Designing a nanobody against a bacterial inorganic diphosphatase

The starting design is a nanobody modelled against a bacterial inorganic diphosphatase, an enzyme that hydrolyses pyrophosphate. Every structure and binding effect here is inferred by computation, not observed.

Target sequence: MNTRASRLSDLDPIDSANECINVVIETPRGARTKLAYDRERAAFVVKKVLPQGMSFPFDFGFIPSTAGDDGDPLDVLVLMDEPVPIGTVVPSRLIGVIEAVQTEKDGEEEENHRIIAVSEACELFAQVRKLADLPDAVTAQIEHFFISYNEQAGKKFEPTARSGRKRAEKILEQGRRRRGHRGRKKARAERSR

Starting nanobody: EVQLLESGGGLVQAGDSLRLSCAASGRTFVFYDMGWFRQAPGKEREFVAAIDLGGSITYYADSVKGRFTISRDNAKNTVYLQMNSLKPEDTAIYYCAALPLFYSPGSPSAKDVEYWGQGTQVTVSS

A model of the two together, with the target as the first chain:
């Protein structure tokens, strides 16, 4: 029997159904403590504690076996009935992406898109098939969360578009190719999540 | 936008039970945590109970723990407050409330509320 644990970041990004992705939850809805998976330690590490009155609006995690331009796995906000424990793999369907530009402390701009998905097991949001199915107020609250979140780190997060499932799928495929075709140094990227 | 309409208030004797209902309109009900607040004459509006959008995580003010139960039926867009073992001190206008995504769990204040209902009077005679 093999007792050595597999790394969560190396799991298959696709569930067997092909229309469903796997998301590893790092930070549950309602949490003030941001956690991130550290591949080298194979453990979740505290990244920061949010200010009083500020908490994650939905479960936040990553798609395993993907990489963005910065080398980190792609981040996903997952809508579901109840928050789940850290490290839970949640089969999810993509519904869209909040496209954004992030301005760093030094003034450098970079893309910082936020993929939005719904858990396959979710009954409450079963009718939400695309980002436009969310009420504008809810999407705006998600955007305001990331604006405030980055502002606390001295960064500017500027939403530029609310795009559909096809755009999210393109971002996913690009992230899979980056991970599959070339290695990237991961130390800083995984820590910066 | 969410519109909230409470019902079920009335006059009862100490020790009696009442069940309040809050009917919500609008397609956004399922995206909110929900709560009940109350305001007694001459007092500020105070927290009574809250329930998360999924319906399984609840919070109660110390003064009502063990006596009141909050629940929600997302299919009917309705929130309930079952009030048992009522005391004269429970006399107040009870308000249904919709809470934003960013509120801190456990003890929301009135300033955190995004939408209020019109209120329903509960009077408990000794």
């Amino acid at each position: 029997m093999n007792t050595r644990a597999s790394r969560l970041s190396d799991l298959d990004p696709i569930d067997s159904a092909n229309e469903c992705i796997n998301v590893v939850i790092e930070t549950p809805r309602g949490a003030r403590t941001k956690l991130a998976y550290d591949r080298e330690r194979a453990a979740f590490v505290v990244k920061k504690v949010l200010p009083q009155g500020m908490s994650f609006p939905f479960d936040f995690g990553f798609i395993p076996s993907t990489a963005g331009d910065d080398g980190d796995p792609l981040d996903v906000l997952v809508l579901m009935d109840e928050p789940v424990p850290i490290g839970t793999v949640v089969p999810s369907r993509l519904i869209g992406v909040i496209e954004a530009v992030q301005t760093e402390k030094d003034g450098e701009e970079e893309e910082n898109h936020r993929i939005i998905a719904v858990s396959e097991a979710c009954e409450l949001f079963a009718q939400v098939r695309k980002l436009a199915d969310l009420p504008d107020a809810v999407t705006a609250q998600i955007e305001h969360f990331f604006i405030s979140y980055n502002e606390q780190a001295g960064k500017k997060f500027e939403p530029t578009a609310r795009s559909g499932r096809k755009r999210a799928e393109k971002i996913l495929e690009q992230g899979r190719r980056r991970r599959g075709h070339r290695g990237r140094k991961k130390a800083r990227a995984e820590r910066s999540r | 936008e969410v519109q909230l309409l409470e019902s079920g208030g009335g006059l009862v004797q100490a020790g009696d039970s009442l069940r309040l209902s809050c009917a919500a309109s609008g397609r956004t009900f399922v995206f909110y945590d929900m709560g009940w607040f109350r305001q007694a004459p001459g007092k500020e509006r105070e927290f009574v109970a809250a329930i998360d959008l999924g319906g399984s995580i609840t919070y109660y003010a110390d003064s009502v723990k063990g006596r009141f139960t909050i629940s929600r039926d997302n299919a009917k867009n309705t929130v309930y407050l079952q009030m048992n073992s009522l005391k004269p001190e429970d006399t107040a206008i009870y308000y249904c409330a919709a809470l934003p995504l960013f509120y801190s769990p456990g003890s929301p204040s009135a300033k955190d509320v995004e939408y209020w209902g019109q209120g329903t009077q509960v009077t408990v005679s000794s």

Numbering is sequential along each chain, not by an antibody scheme. In CDR1, F31 rests against the target's F125, L134, P135 and V138. In CDR2, D52 forms a salt bridge with the target's R29. In CDR3, L101 and F102 cover the target's P57 and Q141. Each step mutates the nanobody and is compared with the working design, the best so far.

1. Q: Are F31L, F102L and P105N together predicted to compromise binding? A: Yes, and the starting design stays. F31 and F102 lay aromatic rings on largely hydrophobic target surfaces, while P105 only grazes the target's G30. The variant cannot be placed reliably. Leucines may cover those surfaces less well, but no single mutation can be blamed.

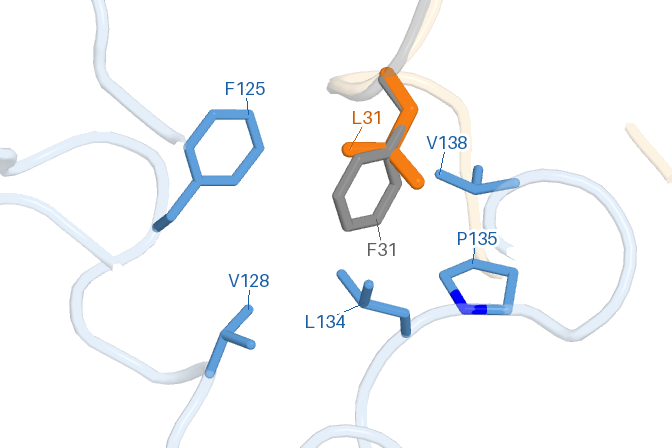
F31L overlaid on the earlier pose near the target's F125, L134 and P135, with the old side chain gray, the new one orange and target residues blue. These views use one predicted model apiece and draw its polar contacts as dashes; the text follows the consensus of the predictions, so the two can differ.

2. Q: Is binding predicted to be tighter or looser after L53V? A: Looser, so it is dropped. L53 in CDR2 leans on the target's R29, and with valine the pose becomes uncertain. The shorter side chain may not reach the arginine as well.

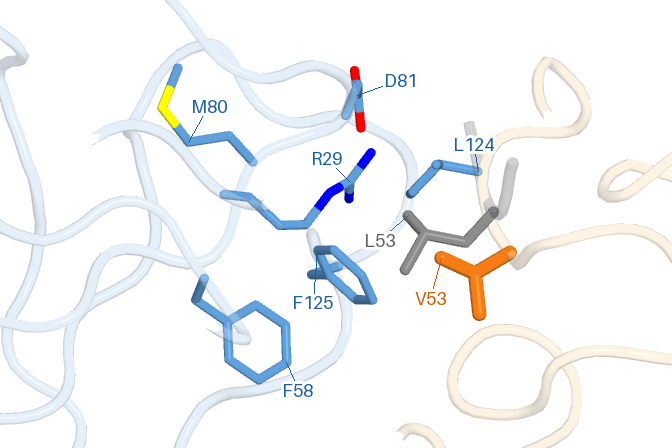
L53V near the target's R29, F58 and F125.

3. Q: Is the predicted effect of Y32N, I57L and F102L on affinity enhancing, neutral or detrimental? A: Detrimental, and none is kept. Y32 has no steady contact, I57 meets the target's P83, and F102 covers its P57, Q141 and F145. No dependable pose emerges. F102L also appears in step 1, but is never tested alone.

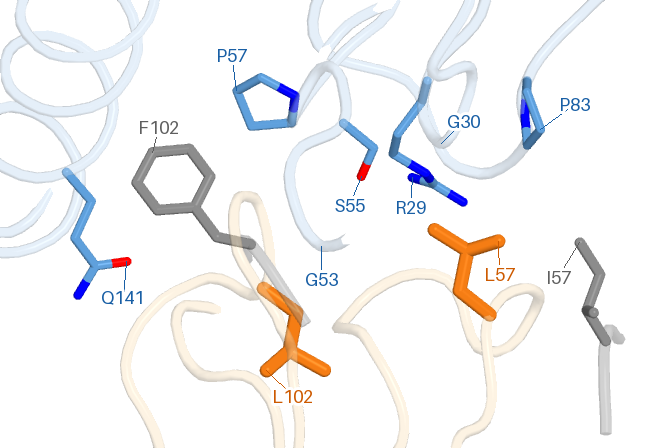
F102L and I57L with the target's P57, P83 and Q141.

4. Q: How should F31M, L53Y and P105S affect complex formation? A: They are predicted to favour it, and this becomes the working design. The pose shifts. Y53 keeps leucine's contact with the target's R29, hydrogen-bonds to it and to the M80 backbone, and reaches F58, L124 and F125. A ring with a polar tip plausibly suits this mixed pocket. M31 holds much the same target patch as phenylalanine, trading V138 for V128. S105 makes a backbone hydrogen bond with the target's G53, using an amide hydrogen that proline lacks. D52 also stops crowding the target's like-charged E82. The three mutations share the credit.

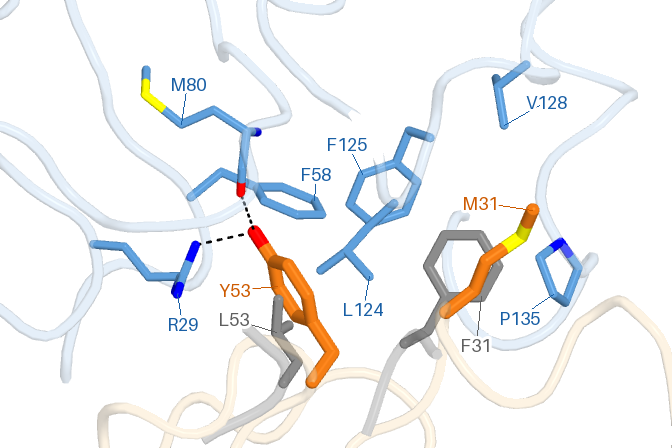
L53Y and F31M among the target's R29, M80, F125 and V128.

5. Q: Do M31V and Y103V compromise predicted binding? A: Yes, severely, and both are discarded. M31 lies in the target's hydrophobic patch around F125. Y103 in CDR3 rests on the target's P57, H144 and F145 and hydrogen-bonds to S55 and S148. With valines there is no trustworthy pose, perhaps because they leave both sites underfilled.

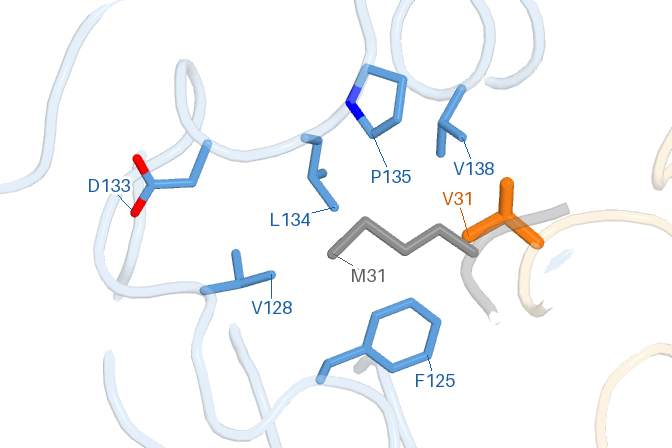
M31V beside the target's F125, V128, L134 and P135.

6. Q: Tighter or looser predicted binding after Y53I and G106Y? A: Much looser, so the working design stands. Isoleucine cannot make Y53's side-chain hydrogen bonds to the target's R29 and M80, while tyrosine adds bulk where G106 skims the target's G53. Either could explain why the pose is left in doubt.

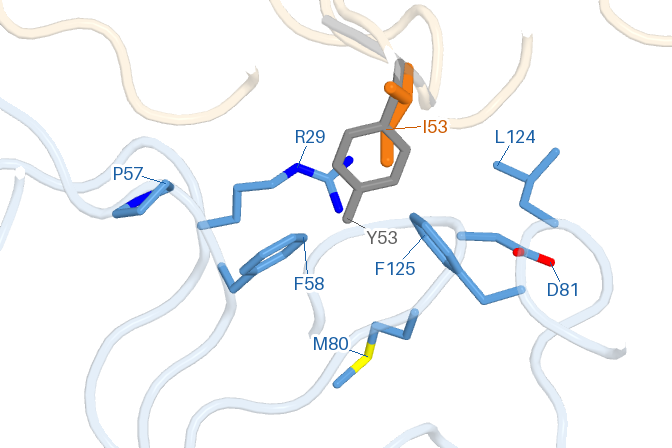
Y53I overlaid on the earlier pose near the target's R29, M80 and F125.

7. Q: How would you classify the effect of M31L and Y53A on affinity? A: Strongly detrimental in the prediction, and neither is retained. Alanine removes the ring and hydroxyl that engage the target's R29, and leucine is less flexible than the methionine against its F125 and V128. No convincing placement remains, and the two effects cannot be separated.

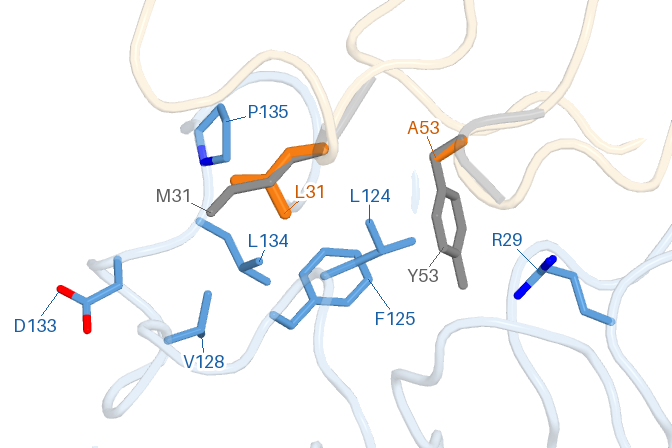
M31L and Y53A overlaid on the earlier pose near the target's R29, F125 and V128.

8. Q: What is the outcome of Y103F for complex formation? A: It is predicted to be strongly disfavoured, so tyrosine stays. Phenylalanine keeps the ring that meets the target's P57, H144 and F145, yet the pose turns unreliable. Only the hydroxyl is removed, suggesting that its hydrogen bond to the target's S148 matters in this design.

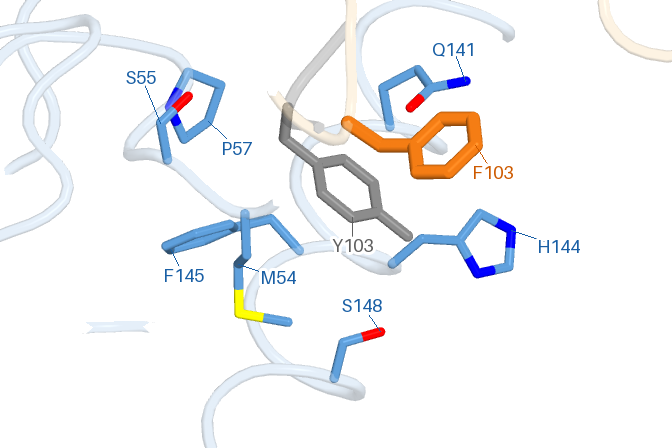
Y103F with the target's P57, H144, F145 and S148.

9. Q: Are V30P and D112L expected to compromise binding? A: No, they are a predicted improvement, and both join the working design. P30 touches the target's L124 more lightly than valine does, and L112 brushes its Q141 where aspartate has no steady partner. P100 gains the target's V138, while S56 loses a hydrogen bond to its E82. These contacts explain little, though proline might steady CDR1.

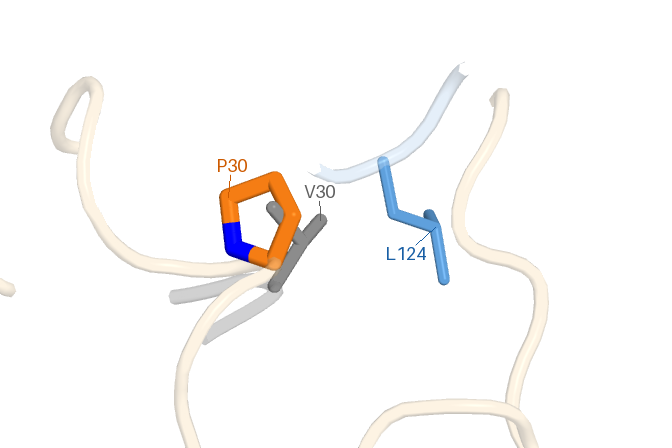
V30P next to the target's L124.

10. Q: Should binding be tighter or looser after P30Y? A: Far looser, the prediction says, and proline remains. P30 just reaches the target's L124, whereas the tyrosine variant has no clear pose. A large ring may not fit where valine and proline do.

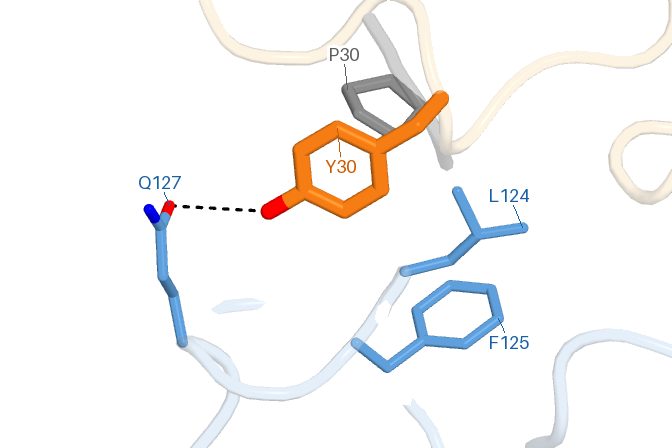
P30Y near the target's L124, F125 and Q127.

11. Q: Are I57V and Y103I enhancing, neutral or detrimental for predicted affinity? A: Highly detrimental, and both are set aside. I57 now lies against the target's R29, and Y103 spans its M54, P57, H144 and F145, with a hydrogen bond to S148. The variant cannot be positioned with confidence. Losing tyrosine's hydroxyl fits step 8, though shortening I57 may contribute.

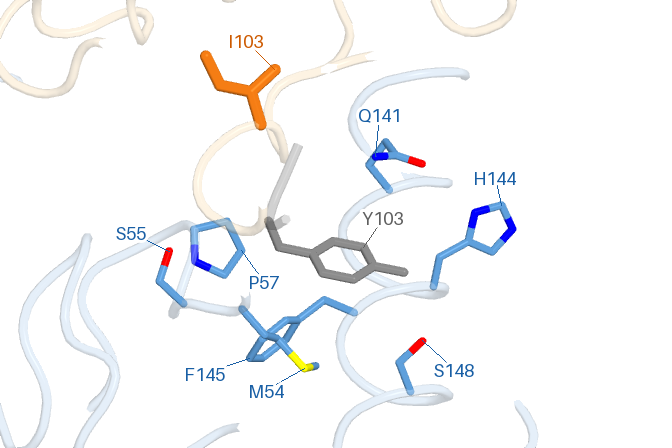
Y103I overlaid on the earlier pose near the target's P57, F145 and S148.

12. Q: What do you predict for complex formation after Y32F? A: It is computed to be heavily disfavoured, so Y32 is kept. Since step 4, this CDR1 residue has rested on the target's P135. Phenylalanine could seemingly do the same, yet the pose becomes doubtful. The contacts do not reveal why the hydroxyl matters.

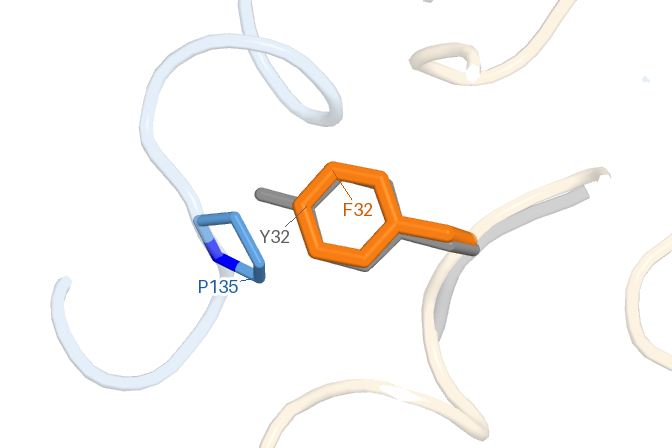
Y32F beside the target's P135.

13. Q: Does Y53H compromise modelled binding? A: Yes, badly, and it is rejected. Histidine is aromatic and can hydrogen-bond, but gives no reliable pose. It is probably too short to reach the target's M80 backbone while covering R29, L124 and F125, as tyrosine does.

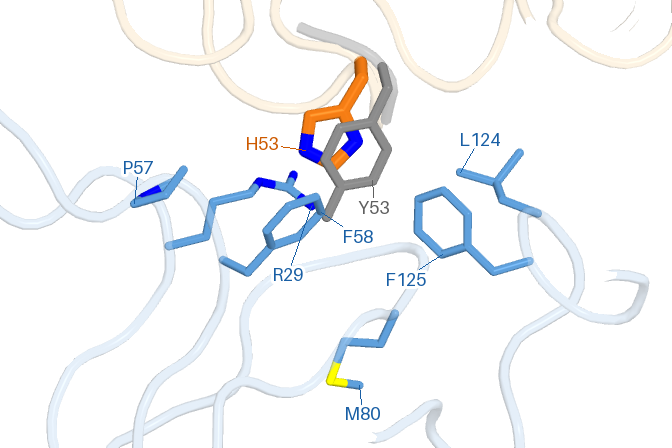
Y53H among the target's R29, M80, L124 and F125.

14. Q: Tighter or looser after P30I, M31R and S104G? A: Much looser in the model, leaving the working design unchanged. P30 sits lightly by the target's L124, M31 occupies its hydrophobic patch, and S104 hydrogen-bonds to its G53 backbone. The variant's placement is uncertain. A charge in that patch could be costly, as could losing the serine hydroxyl, but neither is isolated.

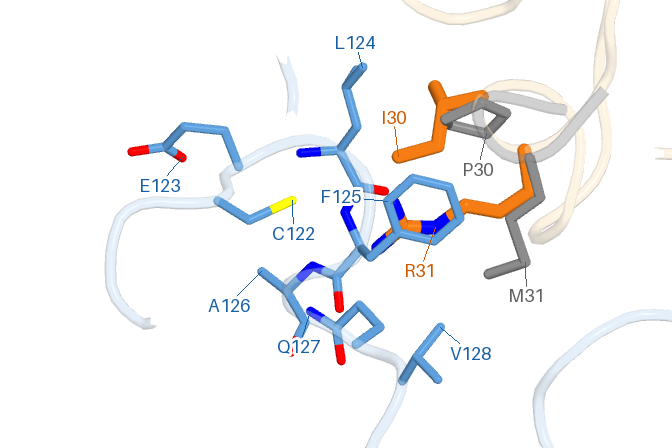
M31R and P30I overlaid on the earlier pose near the target's L124, F125 and V128.

15. Q: How would you classify the effect of P108V on predicted affinity? A: Strongly enhancing, and it enters the working design. Neither proline nor valine has a steady target contact at this CDR3 position. Elsewhere, I57 gains the target's G30 and S104 gains its M54. The effect is presumably indirect, perhaps through letting the loop settle differently.

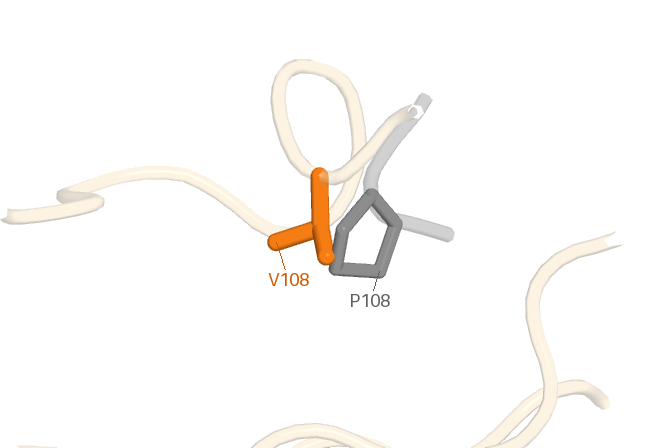
P108V, with no target residue close enough to be drawn.

16. Q: What should D52N and Y53L do to complex formation? A: They are predicted to disfavour it sharply, and neither is carried forward. Asparagine gives up the salt bridge to the target's R29, and leucine cannot replace tyrosine's hydrogen bonds to R29 and M80. No secure pose results. Both mutations alter the grip on one arginine, so their shares are unknown.

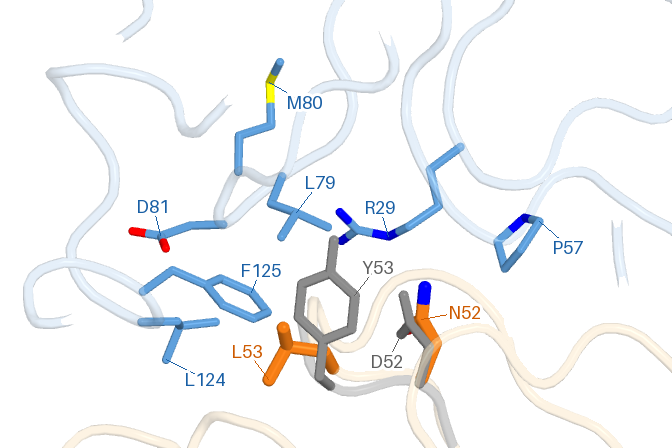
Y53L and D52N overlaid on the earlier pose near the target's R29, M80 and F125.

17. Q: Are R27K and F102I predicted to compromise binding? A: No, they improve it, and both are adopted. K27 grazes the target's Q127 just as arginine does. F102 by now only brushes the target's P57 and Q141, and isoleucine keeps the light touch on P57. S105 gains a hydrogen bond to the target's G53 backbone, while Y103 stops nestling against its S148 and S104 leaves its M54. These small shifts do not clearly explain the gain.

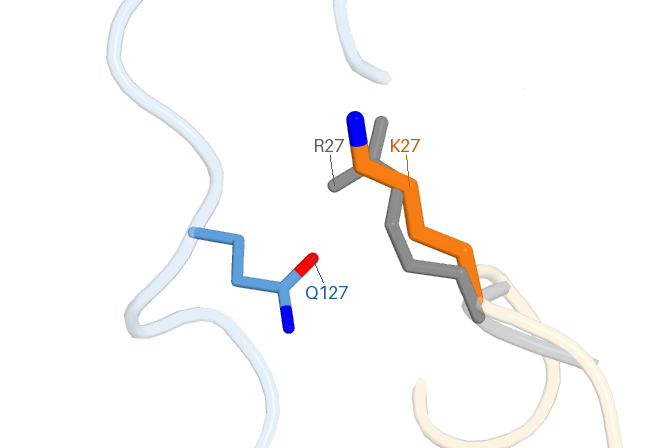
R27K beside the target's Q127.

The best design is the one from step 17, carrying R27K, V30P, F31M, L53Y, F102I, P105S, P108V and D112L. Its interface is confidently modelled, and it is predicted to bind far better than the start.

Final nanobody: EVQLLESGGGLVQAGDSLRLSCAASGKTFPMYDMGWFRQAPGKEREFVAAIDYGGSITYYADSVKGRFTISRDNAKNTVYLQMNSLKPEDTAIYYCAALPLIYSSGSVSAKLVEYWGQGTQVTVSS

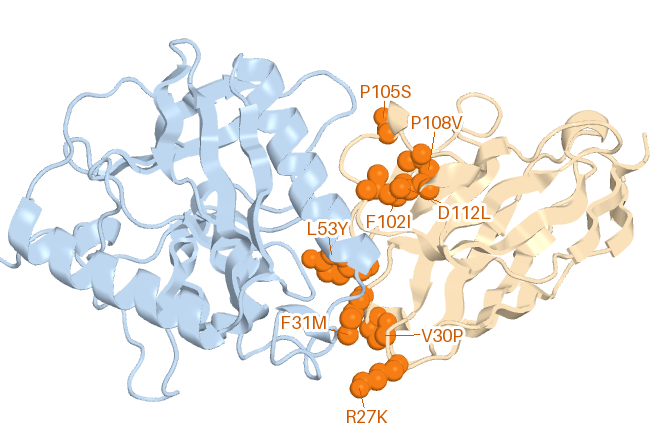
The whole final complex, with the target pale blue, the nanobody pale orange and side chains that differ from the start as orange spheres.

For this target, the predictions favour covering several neighbouring patches. At the target's R29, they favour the nanobody's acidic D52 and a tyrosine at 53, long enough to reach the M80 backbone. The target's F125, V128, L134 and P135 suit a flexible hydrophobic residue such as M31, with Y32 alongside. Its P57, H144 and F145 suit tyrosine at 103, although the hydrogen bond to S148 is not evident in the final model. Nearby, the nanobody's P100 and L101 meet the helix around the target's Q141, and S105 bonds to its G53 backbone.

The predictions argue against replacing the nanobody's tyrosines at 32, 53 and 103, even with close relatives, and against a large ring at 30. Shorter or charged residues at 31 look unpromising, though they are tested only in combination. Positions away from the target deserve attention too, since valine at 108 brings a large predicted gain without a steady contact of its own.